Client: Which surface of the target does this minibinder cover?

Consultant: A patch rich in arginine and lysine, with two tryptophans, formed by loops and helices of a gammaproteobacterial uroporphyrin-III C-methyltransferase. All the structures, and every verdict on binding, are computed rather than measured.

Client: Here is the target: MSSPRTIQCKRAYDEPGDTDGYRVLVDGVWPRGRRKEALKLDEWRKELAPSKKLRQWFKHDPKRWEEFRDRYHRELDKQQRAIDEMLKECNGRTLTLVFGAKETEYNNAEALKEYLQHH

And the 68-residue starting binder: QELTEESLRNEGHNMRIFKKGDSELMITVDDDDEDYPFLVTIYKNGEVIFDASMTWKQVEAIVKAFLQ

Predicted complex (target, then binder):
């Protein structure tokens, strides 16, 4: 299966771009108020979201970022089938990880991007 | 397509949409909200006119009202 041409993260509340390629929502909850058609998603993969317990502990606190990333990556180690399926459907296009958080640095999508780039 | 909690989660992939005229009702599963796990959003002409987190019983009632 082909690696993505590029991996980027975009907030669910930003406009989809023509060059976003394969768009996957990686949150456990739907972005409030966004219509399905507005997101232009190819997939919603709730199983790639961090666990509820981990999310509630993290709360986007920058002091907890490194531990969150490490724990989330261990959760993702258990999701290799879902990741393989996503990458197969992406088929070498740009992969855009869509997320709802206002925090653009210390969020699950950025941690998942790092995982995909190094695993 | 029978609307049940199981069908929403499994066959619907945590989402179900009902359309009626210029209005749309969307249900999504919010696993973080233990008491009210179903987010219902109603659109009219593309604008949100209602959203609330609900129990399944409340979802059944609002969907029935929306489709009448």
């Amino acid at each position: 299966m082909s690696s993505p041409r590029t991996i980027q993260c975009k907030r669910a509340y930003d406009e989809p771009g023509d060059t976003d390629g394969y768009r996957v929502l990686v949150d456990g909850v739907w972005p409030r108020g966004r219509r399905k058609e507005a997101l232009k998603l190819d997939e919603w993969r709730k199983e790639l979201a961090p666990s509820k317990k981990l999310r509630q502990w993290f709360k986007h606190d920058p002091k907890r970022w490194e531990e969150f990333r490490d724990r989330y990556h261990r959760e993702l180690d258990k999701q290799q089938r879902a990741i393989d399926e996503m990458l197969k459907e992406c088929n070498g296009r740009t992969l855009t990880l869509v997320f709802g958080a206002k925090e653009t640095e210390y969020n699950n999508a950025e941690a998942l991007k790092e995982y995909l780039q190094h695993h | 397509q029978e609307l049940t909690e199981e069908s929403l989660r499994n066959e619907g992939h945590n989402m179900r949409i009902f359309k009626k005229g210029d209005s749309e009702l969307m249900i999504t599963v919010d696993d973080d909200d233990e008491d009210y796990p179903f987010l219902v959003t109603i659109y009219k002409n593309g604008e949100v006119i209602f959203d609330a987190s609900m129990t399944w019983k409340q979802v059944e009632a609002i969907v029935k009202a929306f489709l009448q």

Each step makes one replacement in the baseline, the best design so far. Does L39D compromise binding?

Consultant: Yes, severely, by prediction. Binder Leu39, on the third strand, lies against target Arg32. Aspartate might seem a natural partner for arginine, but the variant has no reliable docked position, suggesting that leucine's nonpolar bulk matters more.

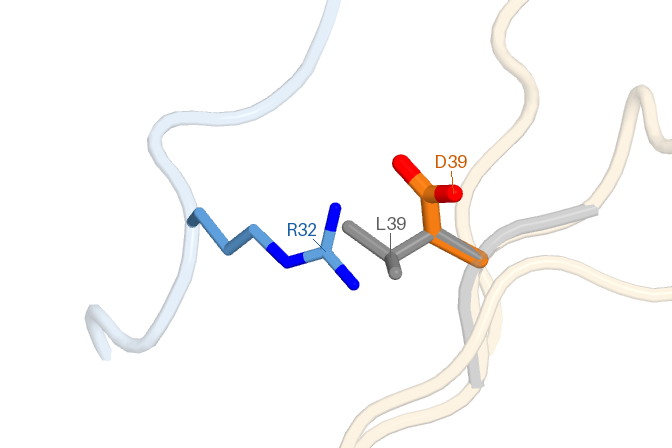
L39D overlaid on the baseline pose near target Arg32, with the old side chain gray, the new one orange and target residues blue. Only one of the repeated predictions is pictured each time, with dashes for its possible hydrogen bonds; only those that persist from model to model count as bonds in the text.

Client: True or false: D51E would favor binding.

Consultant: False; predicted binding is about the same. On the fourth strand, binder Asp51 forms a salt bridge with target Arg32. The longer glutamate instead rests against Arg32 and hydrogen-bonds to the target's Gly33 backbone, while binder Tyr43 loses its bond there. The trade looks even, and Asp51 stays.

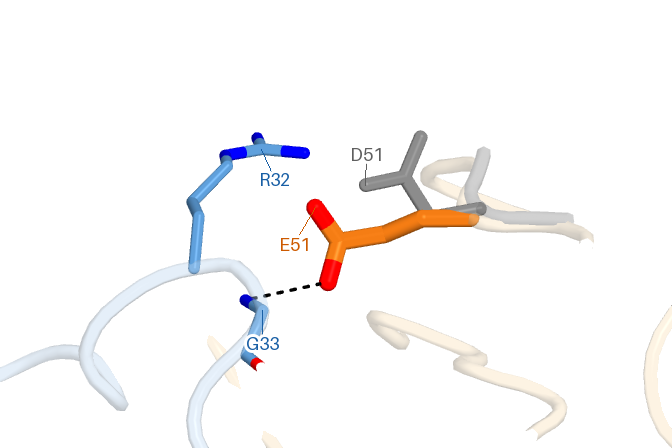
D51E beside target Arg32 and Gly33.

Client: What does M26Q do to affinity?

Consultant: It raises predicted affinity and joins the baseline. Binder Met26, on the second strand, leans on target Trp30. Glutamine exchanges that contact for a hydrogen bond to the backbone of target Lys36, so a polar amide appears more useful here.

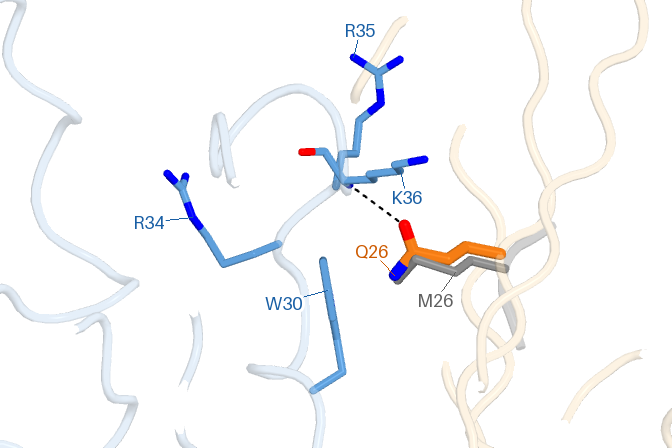
M26Q with target Trp30, Arg34, Arg35 and Lys36.

Client: Does N14S compromise binding?

Consultant: No, it is predicted to match the baseline, which keeps Asn14. That binder loop residue sits against target Trp44 and Lys46. The shorter serine only grazes them, so those contacts seem to contribute little.

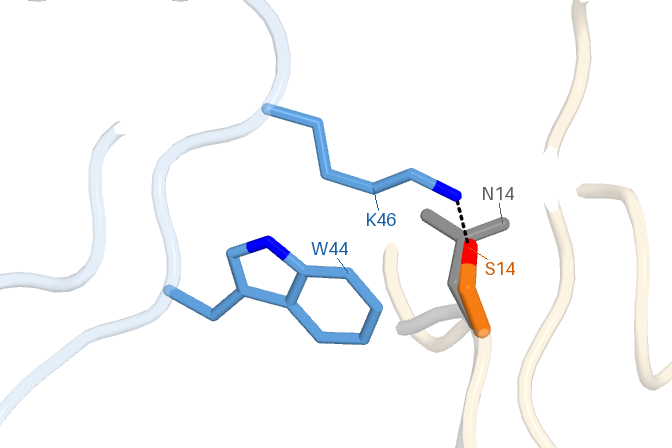
N14S near target Trp44 and Lys46.

Client: True or false: V29L would favor binding.

Consultant: False; it is expected to disfavor binding. Binder Val29, on the second strand, hydrogen-bonds through its backbone to target Lys46. Leucine keeps that bond, and binder Asp32 even gains contact with the target's Val29. The contacts don't explain the loss.

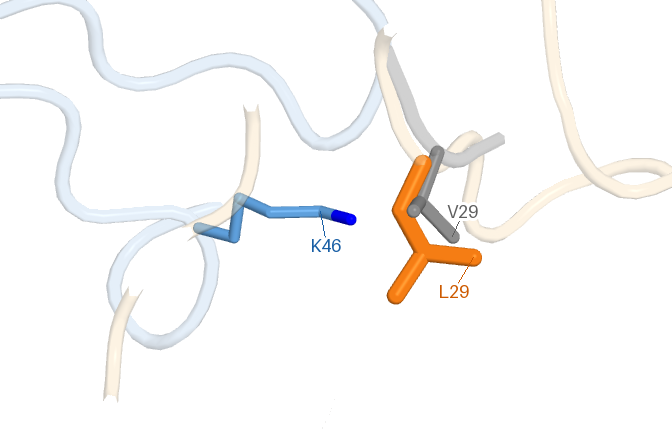
V29L beside target Lys46.

Client: What does M15D do to affinity?

Consultant: It lowers predicted affinity sharply. Binder Met15, on the first strand, nestles against target Trp30 and Lys36. With aspartate, no trustworthy complex emerges. A short, charged group is probably a poor substitute against an aromatic ring and lysine's hydrocarbon stem.

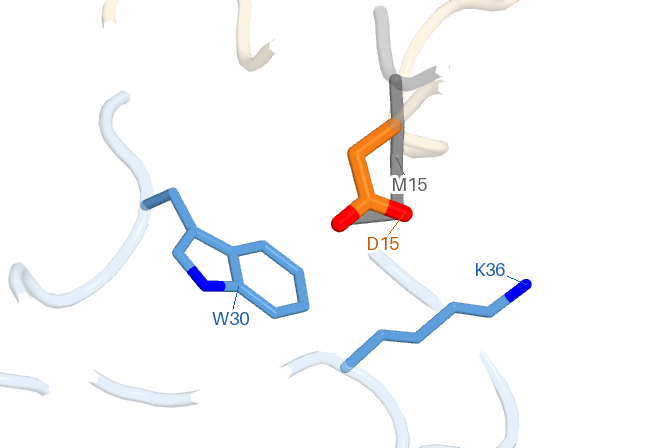
M15D overlaid on the baseline pose, with target Trp30 and Lys36.

Client: Does M15A compromise binding?

Consultant: Yes, the predicted loss is again large, and the binder's placement is uncertain. Alanine has no charge, so both results point to a need for methionine's long nonpolar reach toward target Trp30 and Lys36.

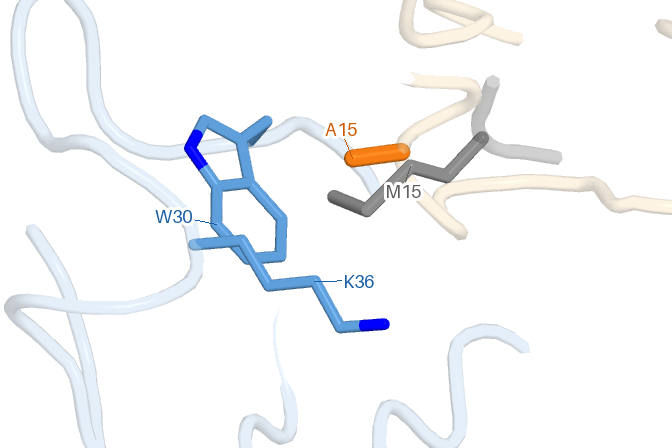
M15A overlaid on the baseline pose, with target Trp30 and Lys36.

Client: True or false: N14R would favor binding.

Consultant: False; modelled binding weakens. Arginine keeps asparagine's contact with target Lys46 but no longer lies against Trp44, and it brings a positive charge close to that lysine. Since serine is tolerated with little contact, repulsion is the likelier cause.

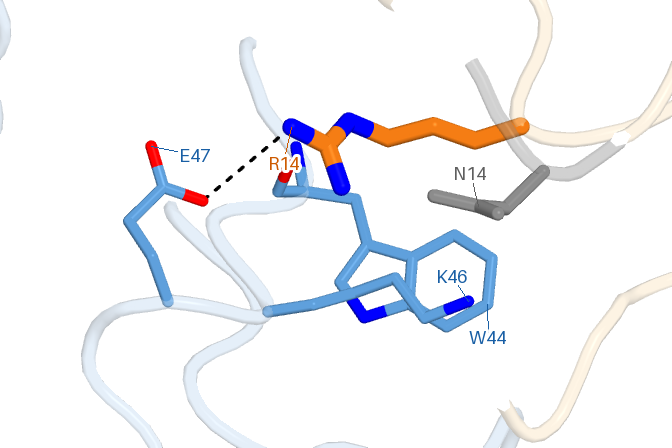
N14R with target Trp44, Lys46 and Glu47.

Client: What does Y43I do to affinity?

Consultant: It lowers computed affinity greatly. Binder Tyr43, on the third strand, covers target Gly33 and Arg35 and hydrogen-bonds to the backbone from Gly33 through Arg35. Isoleucine leaves no dependable binding arrangement. It removes both ring and hydroxyl, so this step alone cannot say which matters.

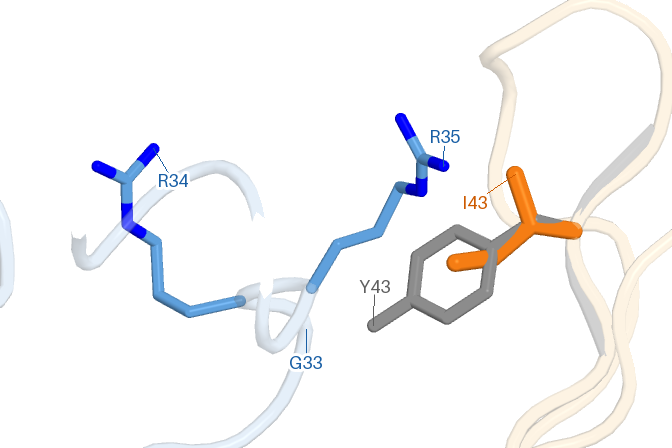
Y43I overlaid on the baseline pose, with target Gly33, Arg34 and Arg35.

Client: Does D30N compromise binding?

Consultant: No, it's a predicted improvement, and it carries forward. In this binder loop, aspartate and asparagine both touch target Val29, so the contacts don't account for the gain. Possibly a neutral amide is easier than a charge to shelter beside valine.

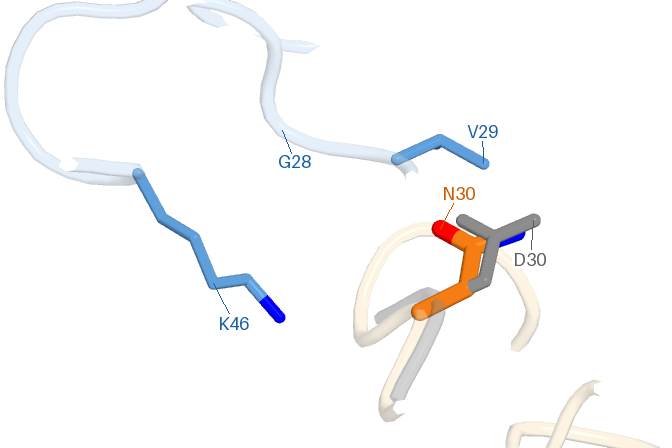
D30N with target Gly28, Val29 and Lys46.

Client: True or false: Y43F would favor binding.

Consultant: True, by prediction, and Phe43 enters the baseline. Tyrosine's hydrogen bonds disappear, but the ring now lies across target Gly33, Arg34 and Arg35, and binder Val48 regains contact with Gly33. Taken with the isoleucine result, this suggests the flat ring is what suits that target loop.

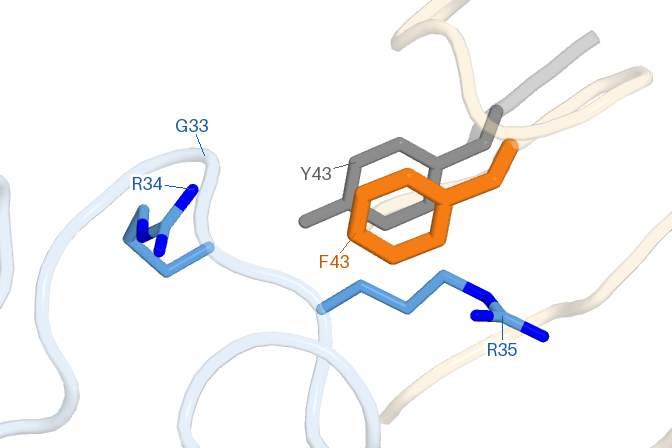
Y43F beside target Gly33, Arg34 and Arg35.

Client: What does K57E do to affinity?

Consultant: Nothing meaningful; predicted affinity holds steady, and Lys57 stays. Neither side chain at this position in the binder's second helix makes lasting contact with the target, which probably explains why reversing the charge is tolerated.

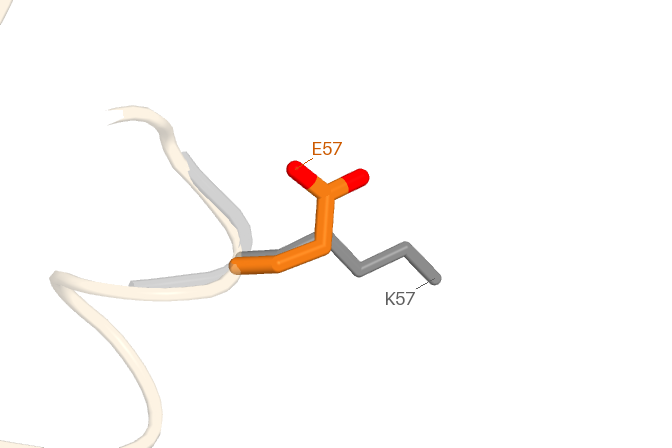
K57E, with no target residue close enough to draw.

Client: Does H13N compromise binding?

Consultant: No, computed binding is comparable. Binder loop residue His13 only brushes target Trp44, whereas asparagine settles against it. Binder Asn14 gains a hydrogen bond to target Lys46, and binder Glu34 a salt bridge to target Lys52. However, Asn14 loses its packing against Trp44 and Lys46, as does binder Thr28 against Trp44. These changes seem to cancel, and His13 remains.

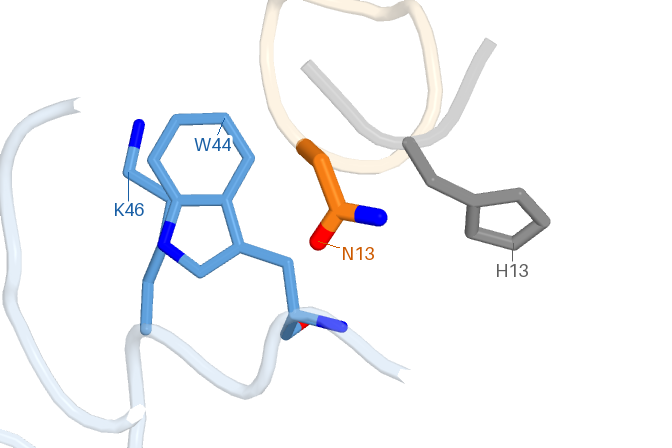
H13N near target Trp44 and Lys46.

Client: True or false: N30W would favor binding.

Consultant: False; it is predicted to disfavor binding. Tryptophan still touches target Val29, and the backbone hydrogen bond to target Lys52 passes from binder Asp32 to Asp31. But binder Val29 loses its bond to target Lys46, and binder Thr28 its contact with target Trp44. The bulky ring probably displaces this stretch.

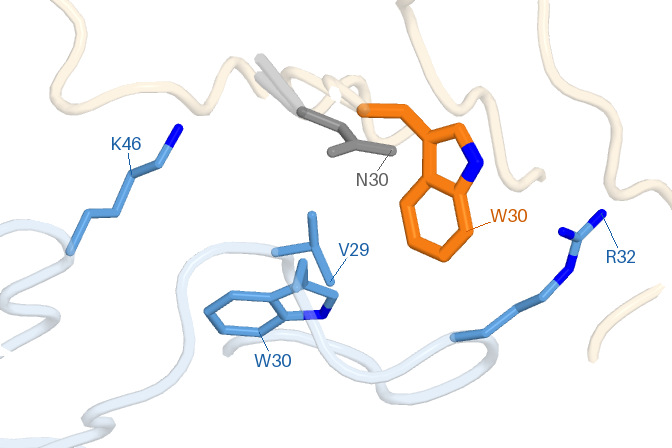
N30W with target Val29, Trp30, Arg32 and Lys46.

Client: What does E24N do to affinity?

Consultant: It lowers expected affinity. Binder Glu24, on the second strand, lies along target Arg35 and forms a salt bridge with it, while the shorter, neutral asparagine scarcely reaches it. That pairing apparently outweighs any repulsion between Glu24 and nearby target Glu37.

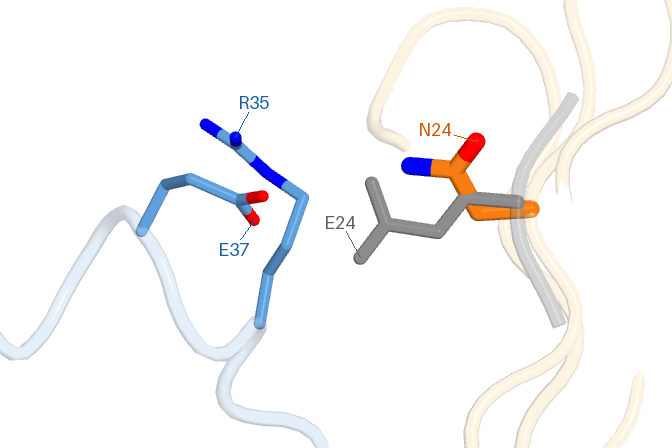
E24N beside target Arg35 and Glu37.

Client: Does N14G compromise binding?

Consultant: No, predicted binding roughly matches the baseline, which is retained. Glycine gives up most contact with target Trp44 and Lys46, and binder Val29 loses its backbone bond to Lys46. Neither that bond nor the Asn14 side chain seems essential.

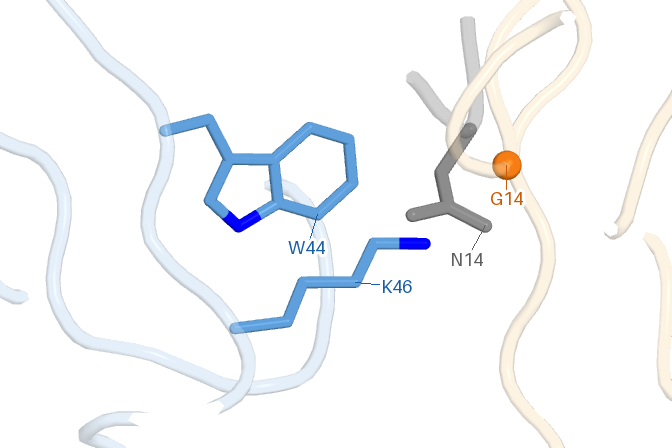
N14G near target Trp44 and Lys46.

Client: True or false: D31W would favor binding.

Consultant: False; computed binding weakens. Binder loop residue Asp31, salt-bridged to target Lys46 in the starting design, hardly meets it in this baseline. Tryptophan rests against that lysine, and binder Asn14 gains a hydrogen bond to it, so the contacts leave the loss unexplained. Removing an acid near a basic surface may contribute.

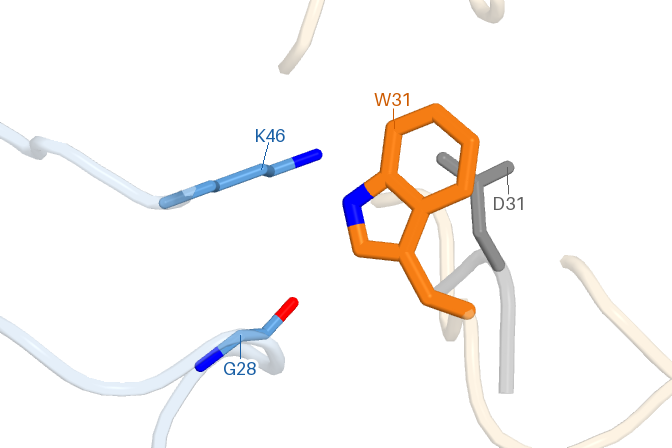
D31W with target Gly28 and Lys46.

Client: Which design is best overall?

Consultant: The one carrying M26Q/D30N/Y43F. It is predicted to bind far better than the start, with a confidently modelled interface.

Its sequence is: QELTEESLRNEGHNMRIFKKGDSELQITVNDDDEDYPFLVTIFKNGEVIFDASMTWKQVEAIVKAFLQ

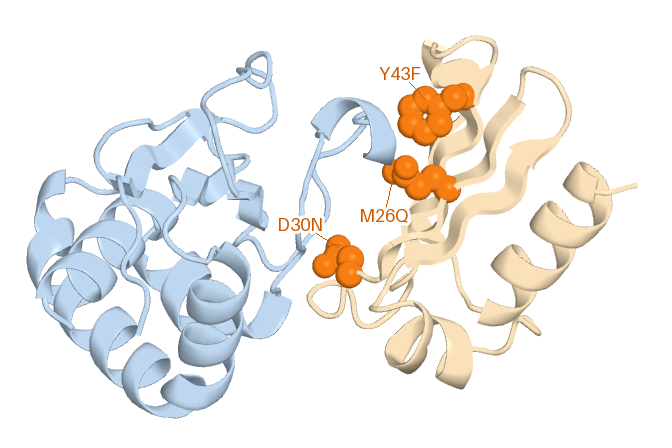
The final complex, with the target pale blue, the binder pale orange and the side chains of M26Q/D30N/Y43F as orange spheres.

Client: What does this target want from a binder?

Consultant: The predictions favor a long nonpolar side chain at binder position 15, against target Trp30 and Lys36, and an aromatic ring without a hydroxyl at 43, across target Gly33 through Arg35. They favor neutral amides at 26 and 30: in the final design, binder Gln26 bonds to the backbone of target Arg34 and Lys36, and binder Asn30 meets target Val29. They also favor glutamate at 24, paired with target Arg35.

Further salt bridges join binder Lys19, Asp32 and Asp51 to target Glu37, Arg55 and Arg32, respectively, although the first two are untested and the third can be traded for other contacts. Binder positions 13, 14 and 57 allow some variation.

On the binder, the predictions argue against shortening Met15, replacing the ring at 43 with isoleucine, placing arginine at 14, or adding bulk at 29 through 31. They also strongly disfavor aspartate at 39, even though Leu39 is not among the final design's steady contacts. Basic as this surface is, an acid is no substitute for Met15 or Leu39.